# Fitting a minibinder to a Uma2 family endonuclease

This site on a bacterial Uma2 family endonuclease poses a problem of mixed chemistry. Nonpolar and charged side chains lie close together across helix, strand and loop, and a binder has to cover the former without stranding the latter away from water.

Target sequence: MTAERKIYLTPQEYLELERTAEYKSEYYAGEVFAMAGESPRHVLIATNTSYLLVGTLKKRPYMVYSADLRVKVSTSGLYTYPDIIVACKKPQFDDPREDTLLNPSVIIEVLSPSTEAYDRGAKFRQYRTIESLTDYLLISQDRALVEHYVRQADKGESAEQSVARWLLTAYQGLDNVAVISSLGIELPLSEIYDKVEWPEDEGGSRTLRVVREQGSDYETEPR

Starting design, a 63-residue helical minibinder: MLSEEEIRELLEEAKRAFEEARDEESRKRAMVDAQALYVRLLAEGAPEAEELKPAMEAFRRRR

Every structure and outcome here is a computer's prediction, and none is a laboratory measurement. The binder's second helix supplies most of the starting interface, with help from the first and third. Substitutions are always in the binder, and each variant is compared with the working design, the best one so far.

## 1. L2->V/E25->H/R29->L/V32->F

Q: Is L2->V/E25->H/R29->L/V32->F predicted to weaken or strengthen binding?

A: It weakens predicted binding greatly. The binder can no longer be placed reliably. In the starting design, binder E25 hydrogen-bonds to the backbone of target G37, and binder V32 rests against target A34. Bulkier rings may disturb either fit, but no single substitution can be blamed.

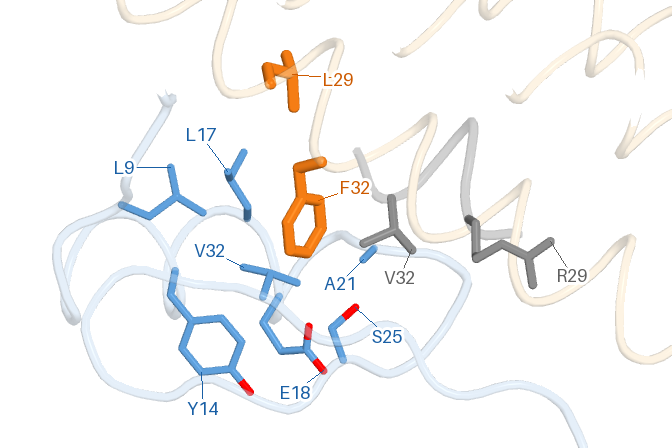
V32->F and R29->L near target L17, S25 and V32, with old side chains in gray, new ones in orange and target residues in blue. Only one of the repeated predictions is pictured each time, with dashes for its possible hydrogen bonds; the description keeps to bonds found in a majority of the models.

## 2. E25->L/D33->E/R40->E/R60->Q

Q: Is the E25->L/D33->E/R40->E/R60->Q variant a gain or a loss for predicted binding?

A: Seemingly a large loss, with no trustworthy arrangement of the complex. Binder D33 originally forms a salt bridge with target R5, R60 pairs with target E22, and R40 lies along target I7. Lengthening the first, neutralizing the second and reversing the charge of the third may together upset the charge pairing.

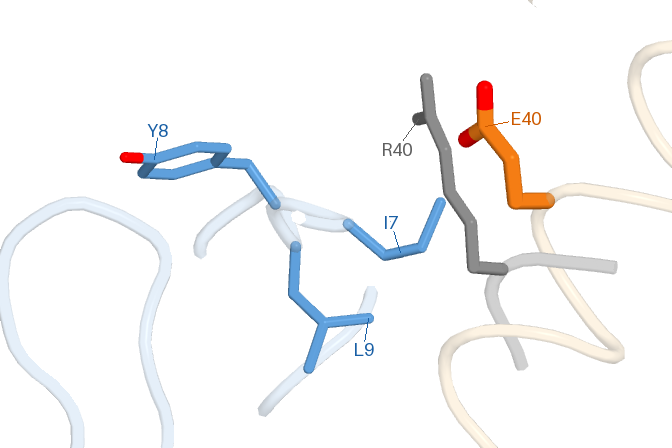
R40->E beside target I7, Y8 and L9.

## 3. R29->K/M31->R/V32->I/Q35->R

Q: Is predicted binding diminished in the R29->K/M31->R/V32->I/Q35->R variant?

A: Yes, sharply diminished in the model, which finds no dependable binding position. Binder M31 and Q35 normally lie against target Y23 and L17. Arginines may be costly to bury there, though the other substitutions could contribute.

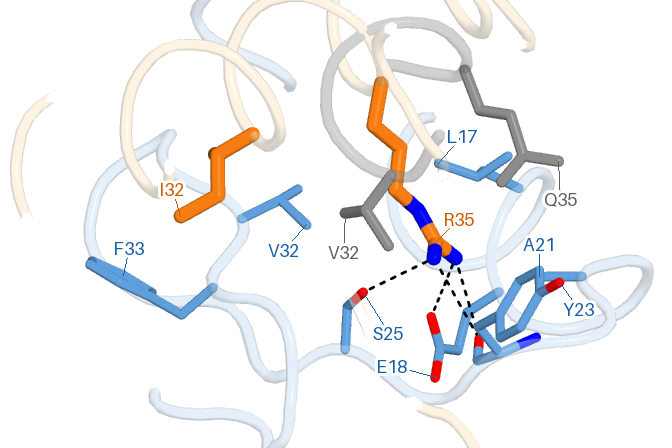
Q35->R and V32->I near target L17, Y23 and V32.

## 4. A36->V

Q: Does A36->V weaken the modelled interaction between binder and target?

A: No, the modelled interaction tightens. In the second helix, alanine only grazes target I7, L9, L17 and V32, whereas valine sits firmly against I7, L9 and V32. Its extra methyl groups probably fill a gap in this hydrophobic patch. Binder E9 also gains a salt bridge with target R5. This variant becomes the working design.

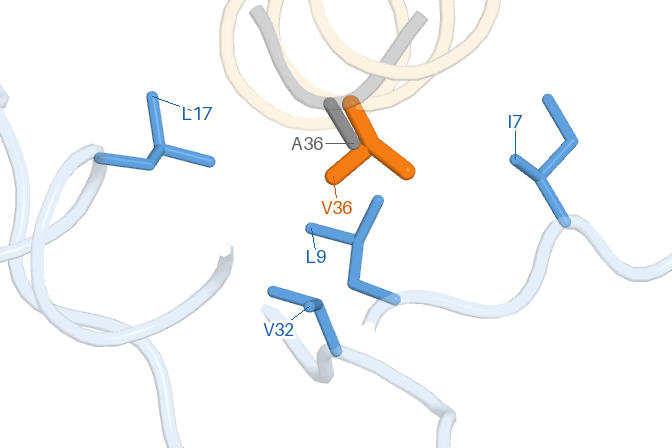
A36->V among target I7, L9, L17 and V32.

## 5. E9->S/K28->F/A43->E/R60->Q

Q: What is the net effect of E9->S/K28->F/A43->E/R60->Q on predicted binding?

A: A large net loss is predicted, and the binder's placement becomes uncertain. The substitutions remove the charges that pair binder E9 with target R5 and binder R60 with target E22. They also remove K28's hydrogen bond to the backbone of target M35 and put an acid near target E13. Any of these could matter.

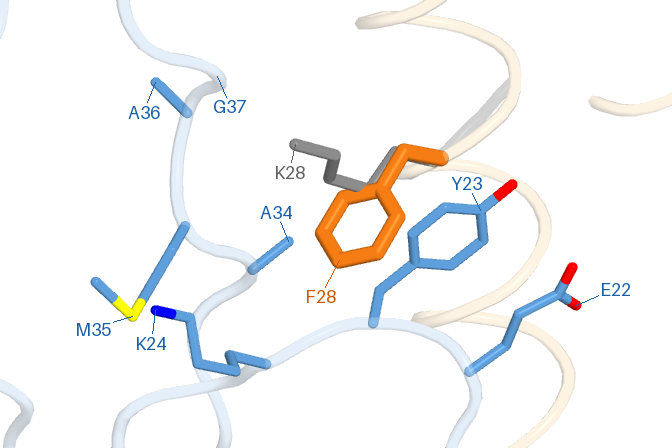
K28->F near target Y23 and M35, with the variant laid onto the earlier design's pose.

## 6. E9->A/V39->A/A43->N/R60->K

Q: Is E9->A/V39->A/A43->N/R60->K expected to weaken or strengthen binding?

A: It weakens predicted binding. Binder V39 covers target L9, E13 and L17, and alanine falls short of them. The salt bridges to target R5 and E22 from positions 9 and 60 fade to glancing contacts. Binder N43 gains a hydrogen bond to target E13, apparently too little to compensate.

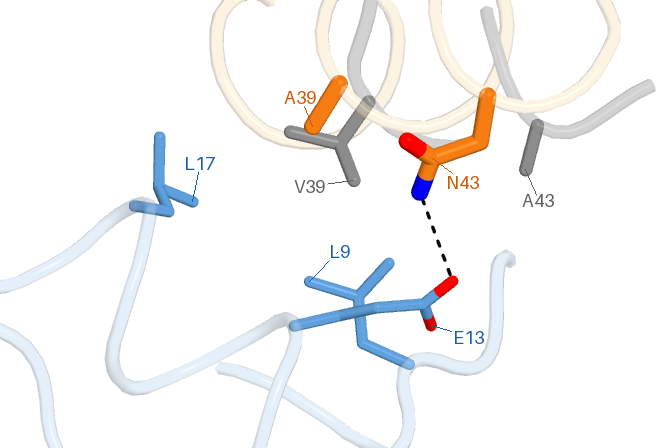
V39->A and A43->N beside target L9, E13 and L17.

## 7. V39->M

Q: Would you call the V39->M variant a gain or a loss for computed binding?

A: Seemingly a loss. Methionine keeps target L17 and reaches E16, but gives up L9 and E13. A longer nonpolar side chain is thus not enough, and leaving L9 uncovered may be the cost.

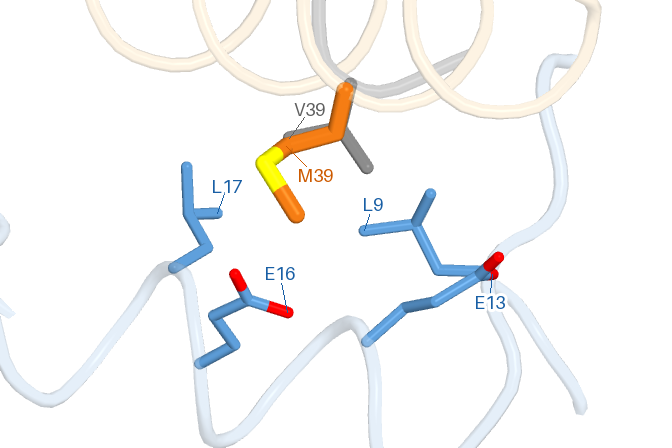
V39->M near target L9, E13, E16 and L17.

## 8. K28->R/L37->F/A43->I/R60->I

Q: Is modelled binding diminished in the K28->R/L37->F/A43->I/R60->I variant?

A: Yes, greatly, and the prediction settles on no clear complex. Phenylalanine may crowd the spot where binder L37 meets target I7, and isoleucine at 60 cannot form a salt bridge with target E22. These effects are not separated.

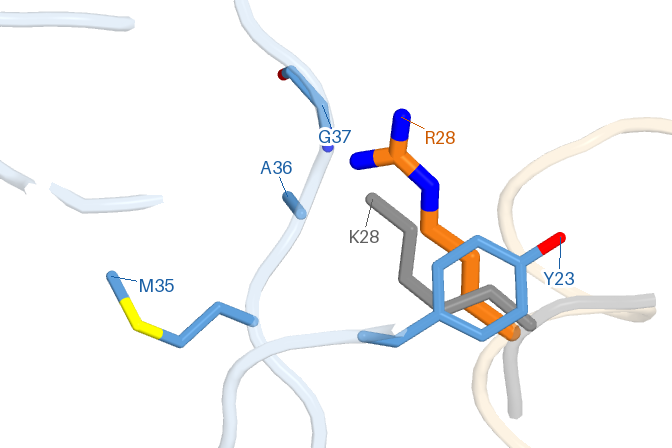
K28->R near target Y23, M35, A36 and G37.

## 9. L10->F

Q: Does L10->F weaken the predicted interaction?

A: No, it is predicted to tighten. Both residues lie against target R5 and I7 from the binder's first helix, so the contacts alone do not explain the gain. The broader ring may cover I7 and the aliphatic stem of R5 more fully. F10 joins V36 in the working design.

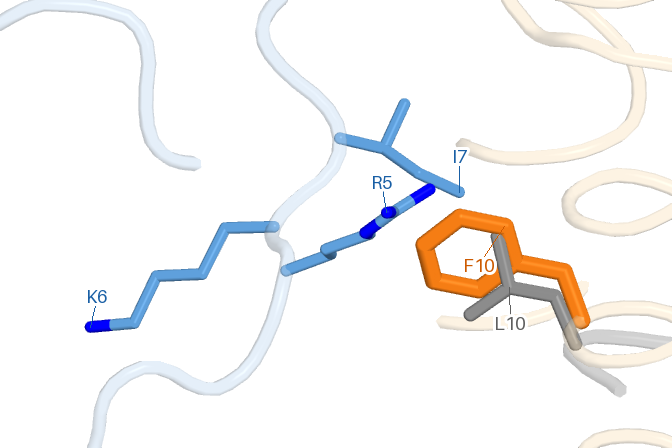
L10->F beside target R5, K6 and I7.

## 10. F10->G/E25->S/R29->Y/A43->N

Q: What net effect does F10->G/E25->S/R29->Y/A43->N have on computed binding?

A: A large net loss in the model. Binder G10 loses target R5 and I7, while S25 loses target A36 and G37. Elsewhere, binder L37 leaves target I7, V39 leaves target L9, and R40 loses a salt bridge with target E13. Binder Y29 does settle against target A34, and N43 hydrogen-bonds to target E13, but the interface seems to loosen well beyond the substituted positions.

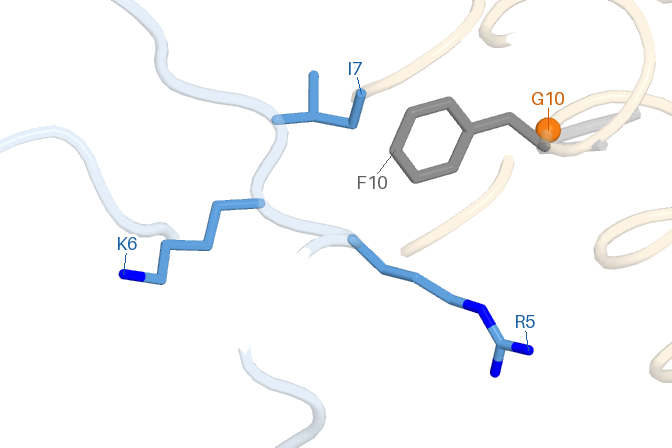
F10->G beside target R5, K6 and I7.

## 11. Q35->E

Q: Is Q35->E predicted to weaken or strengthen binding?

A: Neither; predicted binding is about steady. Glutamate rests against target L17 as glutamine does, suggesting that their shared carbon stem matters more than the tip. The substitution is not carried forward on its own.

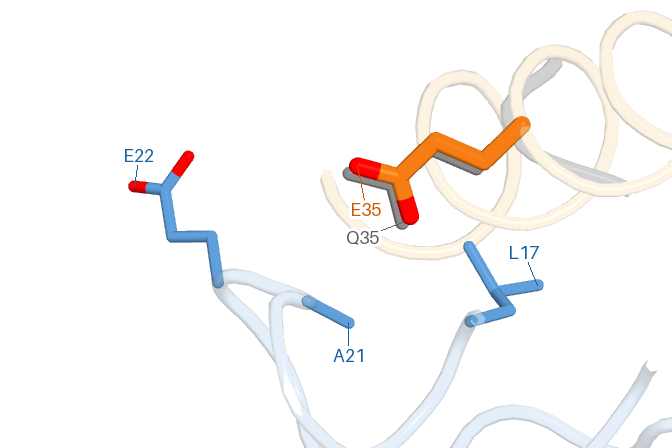
Q35->E near target L17, A21 and E22.

## 12. E25->N/Q35->E/Y38->L/V39->F

Q: Is the E25->N/Q35->E/Y38->L/V39->F variant a gain or a loss for modelled binding?

A: Seemingly a gain. Binder F39 keeps valine's contacts with target L9, E13 and L17 and adds E16. Binder V36 now also reaches target L17, and R29 closes on target A34.

Binder N25 preserves the contact with target A36 and the hydrogen bond to G37, while position 38 stays off the interface. Binder E35 now sits near target E22, a potentially repulsive pairing. The wider coverage by F39 is a plausible cause of the gain, but it is not tested alone. All four substitutions enter the working design.

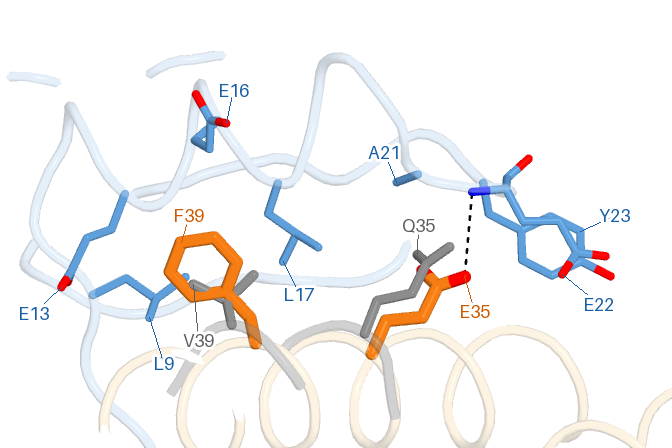
V39->F and Q35->E near target L9, E13, E16, L17 and E22.

## 13. E13->L/R22->K/R29->E/F39->L

Q: Is predicted binding diminished in the E13->L/R22->K/R29->E/F39->L variant?

A: Yes, the model shows it diminished. Binder L39 retains target L9 and E13 but misses E16 and L17, and binder V36 loses L17 too. Position 29 now only brushes target A34, and position 22 remains out of contact. Removing binder E13 relieves a possible repulsion with target E4, but the lost packing appears to outweigh that.

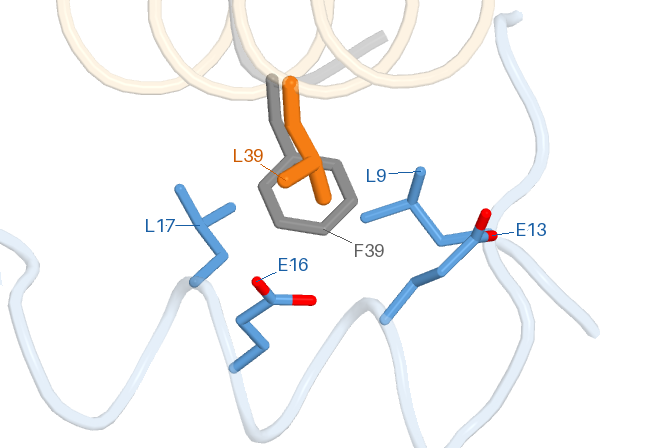
F39->L near target L9, E13, E16 and L17.

## 14. E9->D

Q: Does E9->D weaken the computed interaction?

A: No, the computed interaction is essentially unaffected. The shorter aspartate loses the salt bridge with target R5, so that bridge seems dispensable by itself. The working design keeps E9.

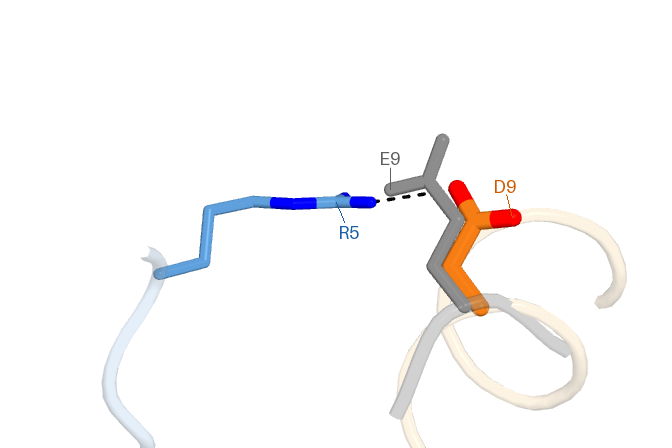
E9->D near target R5.

## 15. K28->R

Q: What is the net effect of K28->R on predicted binding?

A: Virtually no net effect is predicted. Either long, positive side chain can lie against target Y23. This suggests that K28->R alone does not explain variant 8, although the background has since changed. K28 stays.

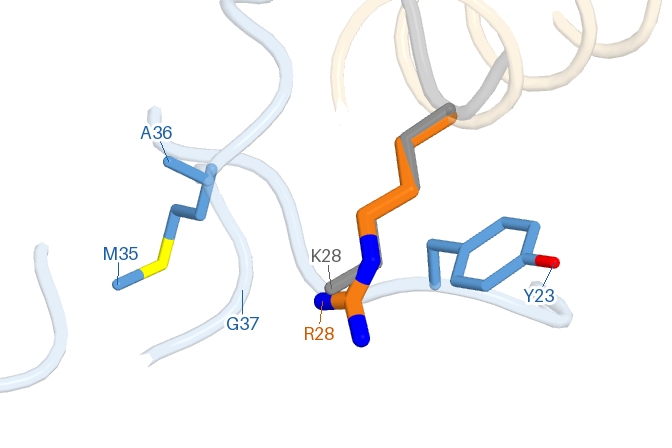
K28->R beside target Y23, M35, A36 and G37.

## 16. R22->H

Q: Is R22->H expected to weaken or strengthen binding?

A: Neither; modelled binding holds about steady. This binder loop position makes no lasting contact with either residue in place. Binder E9's salt bridge with target R5 disappears, again with little consequence. R22 is retained.

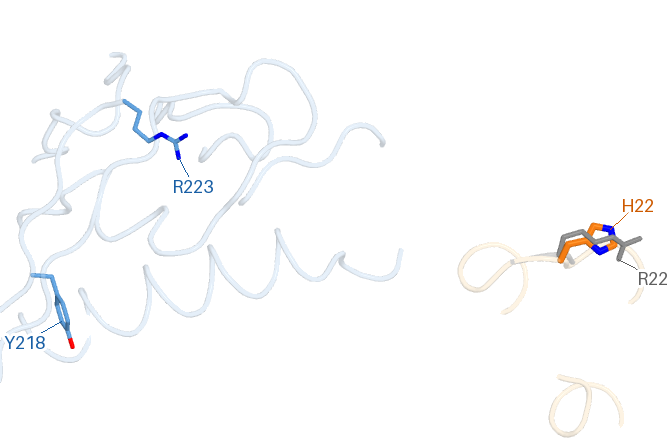
R22->H with target Y218 and R223.

## 17. V32->Q

Q: Does the V32->Q variant amount to a gain or a loss for predicted binding?

A: Seemingly a large loss. Glutamine keeps valine's contacts with target Y23 and A34 and even adds a hydrogen bond to the backbone of target K24, so the contacts do not account for the result. A longer, polar side chain may fit poorly here and pay heavily for shedding water. The binder keeps V32.

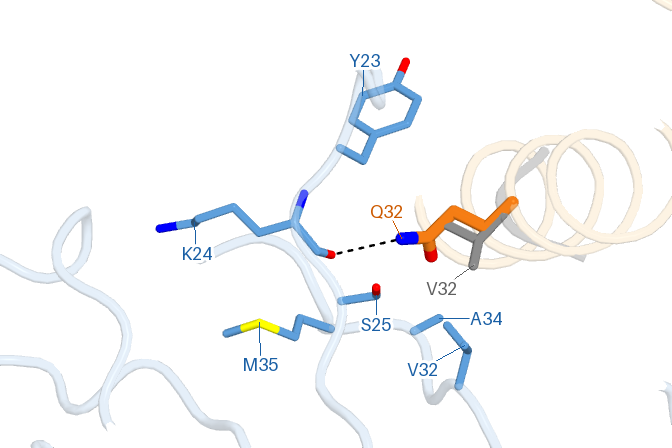
V32->Q near target Y23, K24 and A34.

## 18. L42->R

Q: Is computed binding diminished in the L42->R variant?

A: No, it is essentially undiminished in the model. Neither residue engages the target from this position in the second helix, which probably explains why such different side chains fare alike. L42 stays.

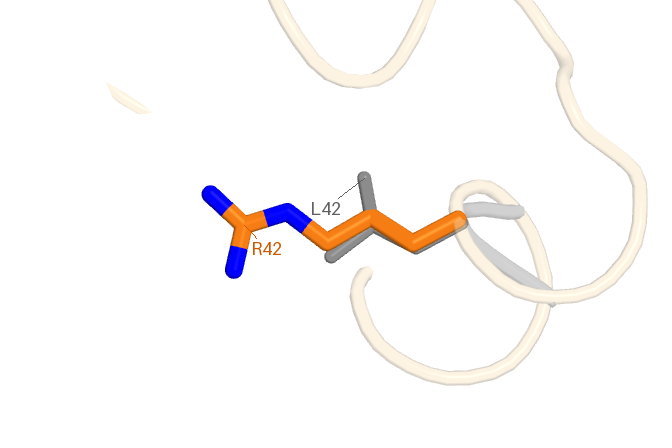
L42->R, with no target residue close enough to be drawn.

## The final design

The best design overall is variant 12, which differs from the start by L10->F/E25->N/Q35->E/A36->V/Y38->L/V39->F. Its predicted binding is far better than the starting design's, and its interface is modelled with confidence.

Final sequence: MLSEEEIREFLEEAKRAFEEARDENSRKRAMVDAEVLLFRLLAEGAPEAEELKPAMEAFRRRR

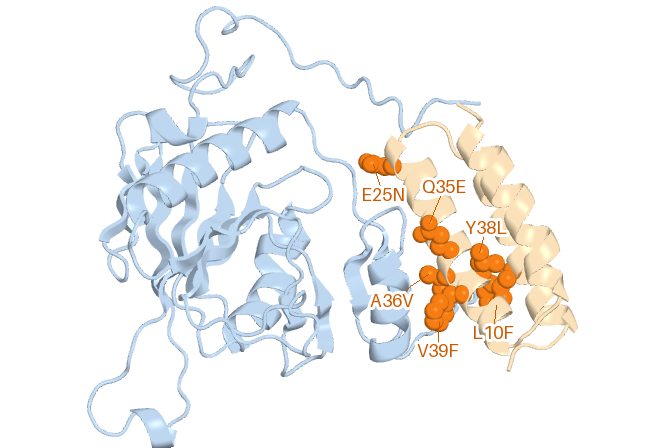
The whole final complex, with the target in pale blue, the binder in pale orange and side chains that differ from the start as orange spheres.

## What this target wants

The predictions favor close nonpolar coverage of target I7, L9 and L17. The clearest support is for valine at binder position 36 and phenylalanine at 10, each a gain on its own. Position 39 seems to need a side chain that spans both target L9 and L17, as valine and phenylalanine do. Phenylalanine appears in the best design, while alanine, methionine and leucine appear only in poorer variants.

At binder position 32, the predictions favor a compact valine against target Y23 and A34. Glutamine is strongly disfavored, and the larger isoleucine and phenylalanine occur only in unfavorable combinations. Binder M31 and a lysine or arginine at 28 also cover target Y23, and L37 covers target I7.

Around this core, the favored design keeps a hydrogen bond from binder position 25 to the backbone of target G37, through asparagine in place of glutamate. It also keeps salt bridges from binder R40 to target E13 and from R60 to target E22, though none of these is tested alone. Binder positions 9, 22, 35 and 42 tolerate the single substitutions tried. The predictions argue against shrinking the nonpolar anchors, removing several charge pairs at once, or trading a snug hydrophobic contact for an extra hydrogen bond.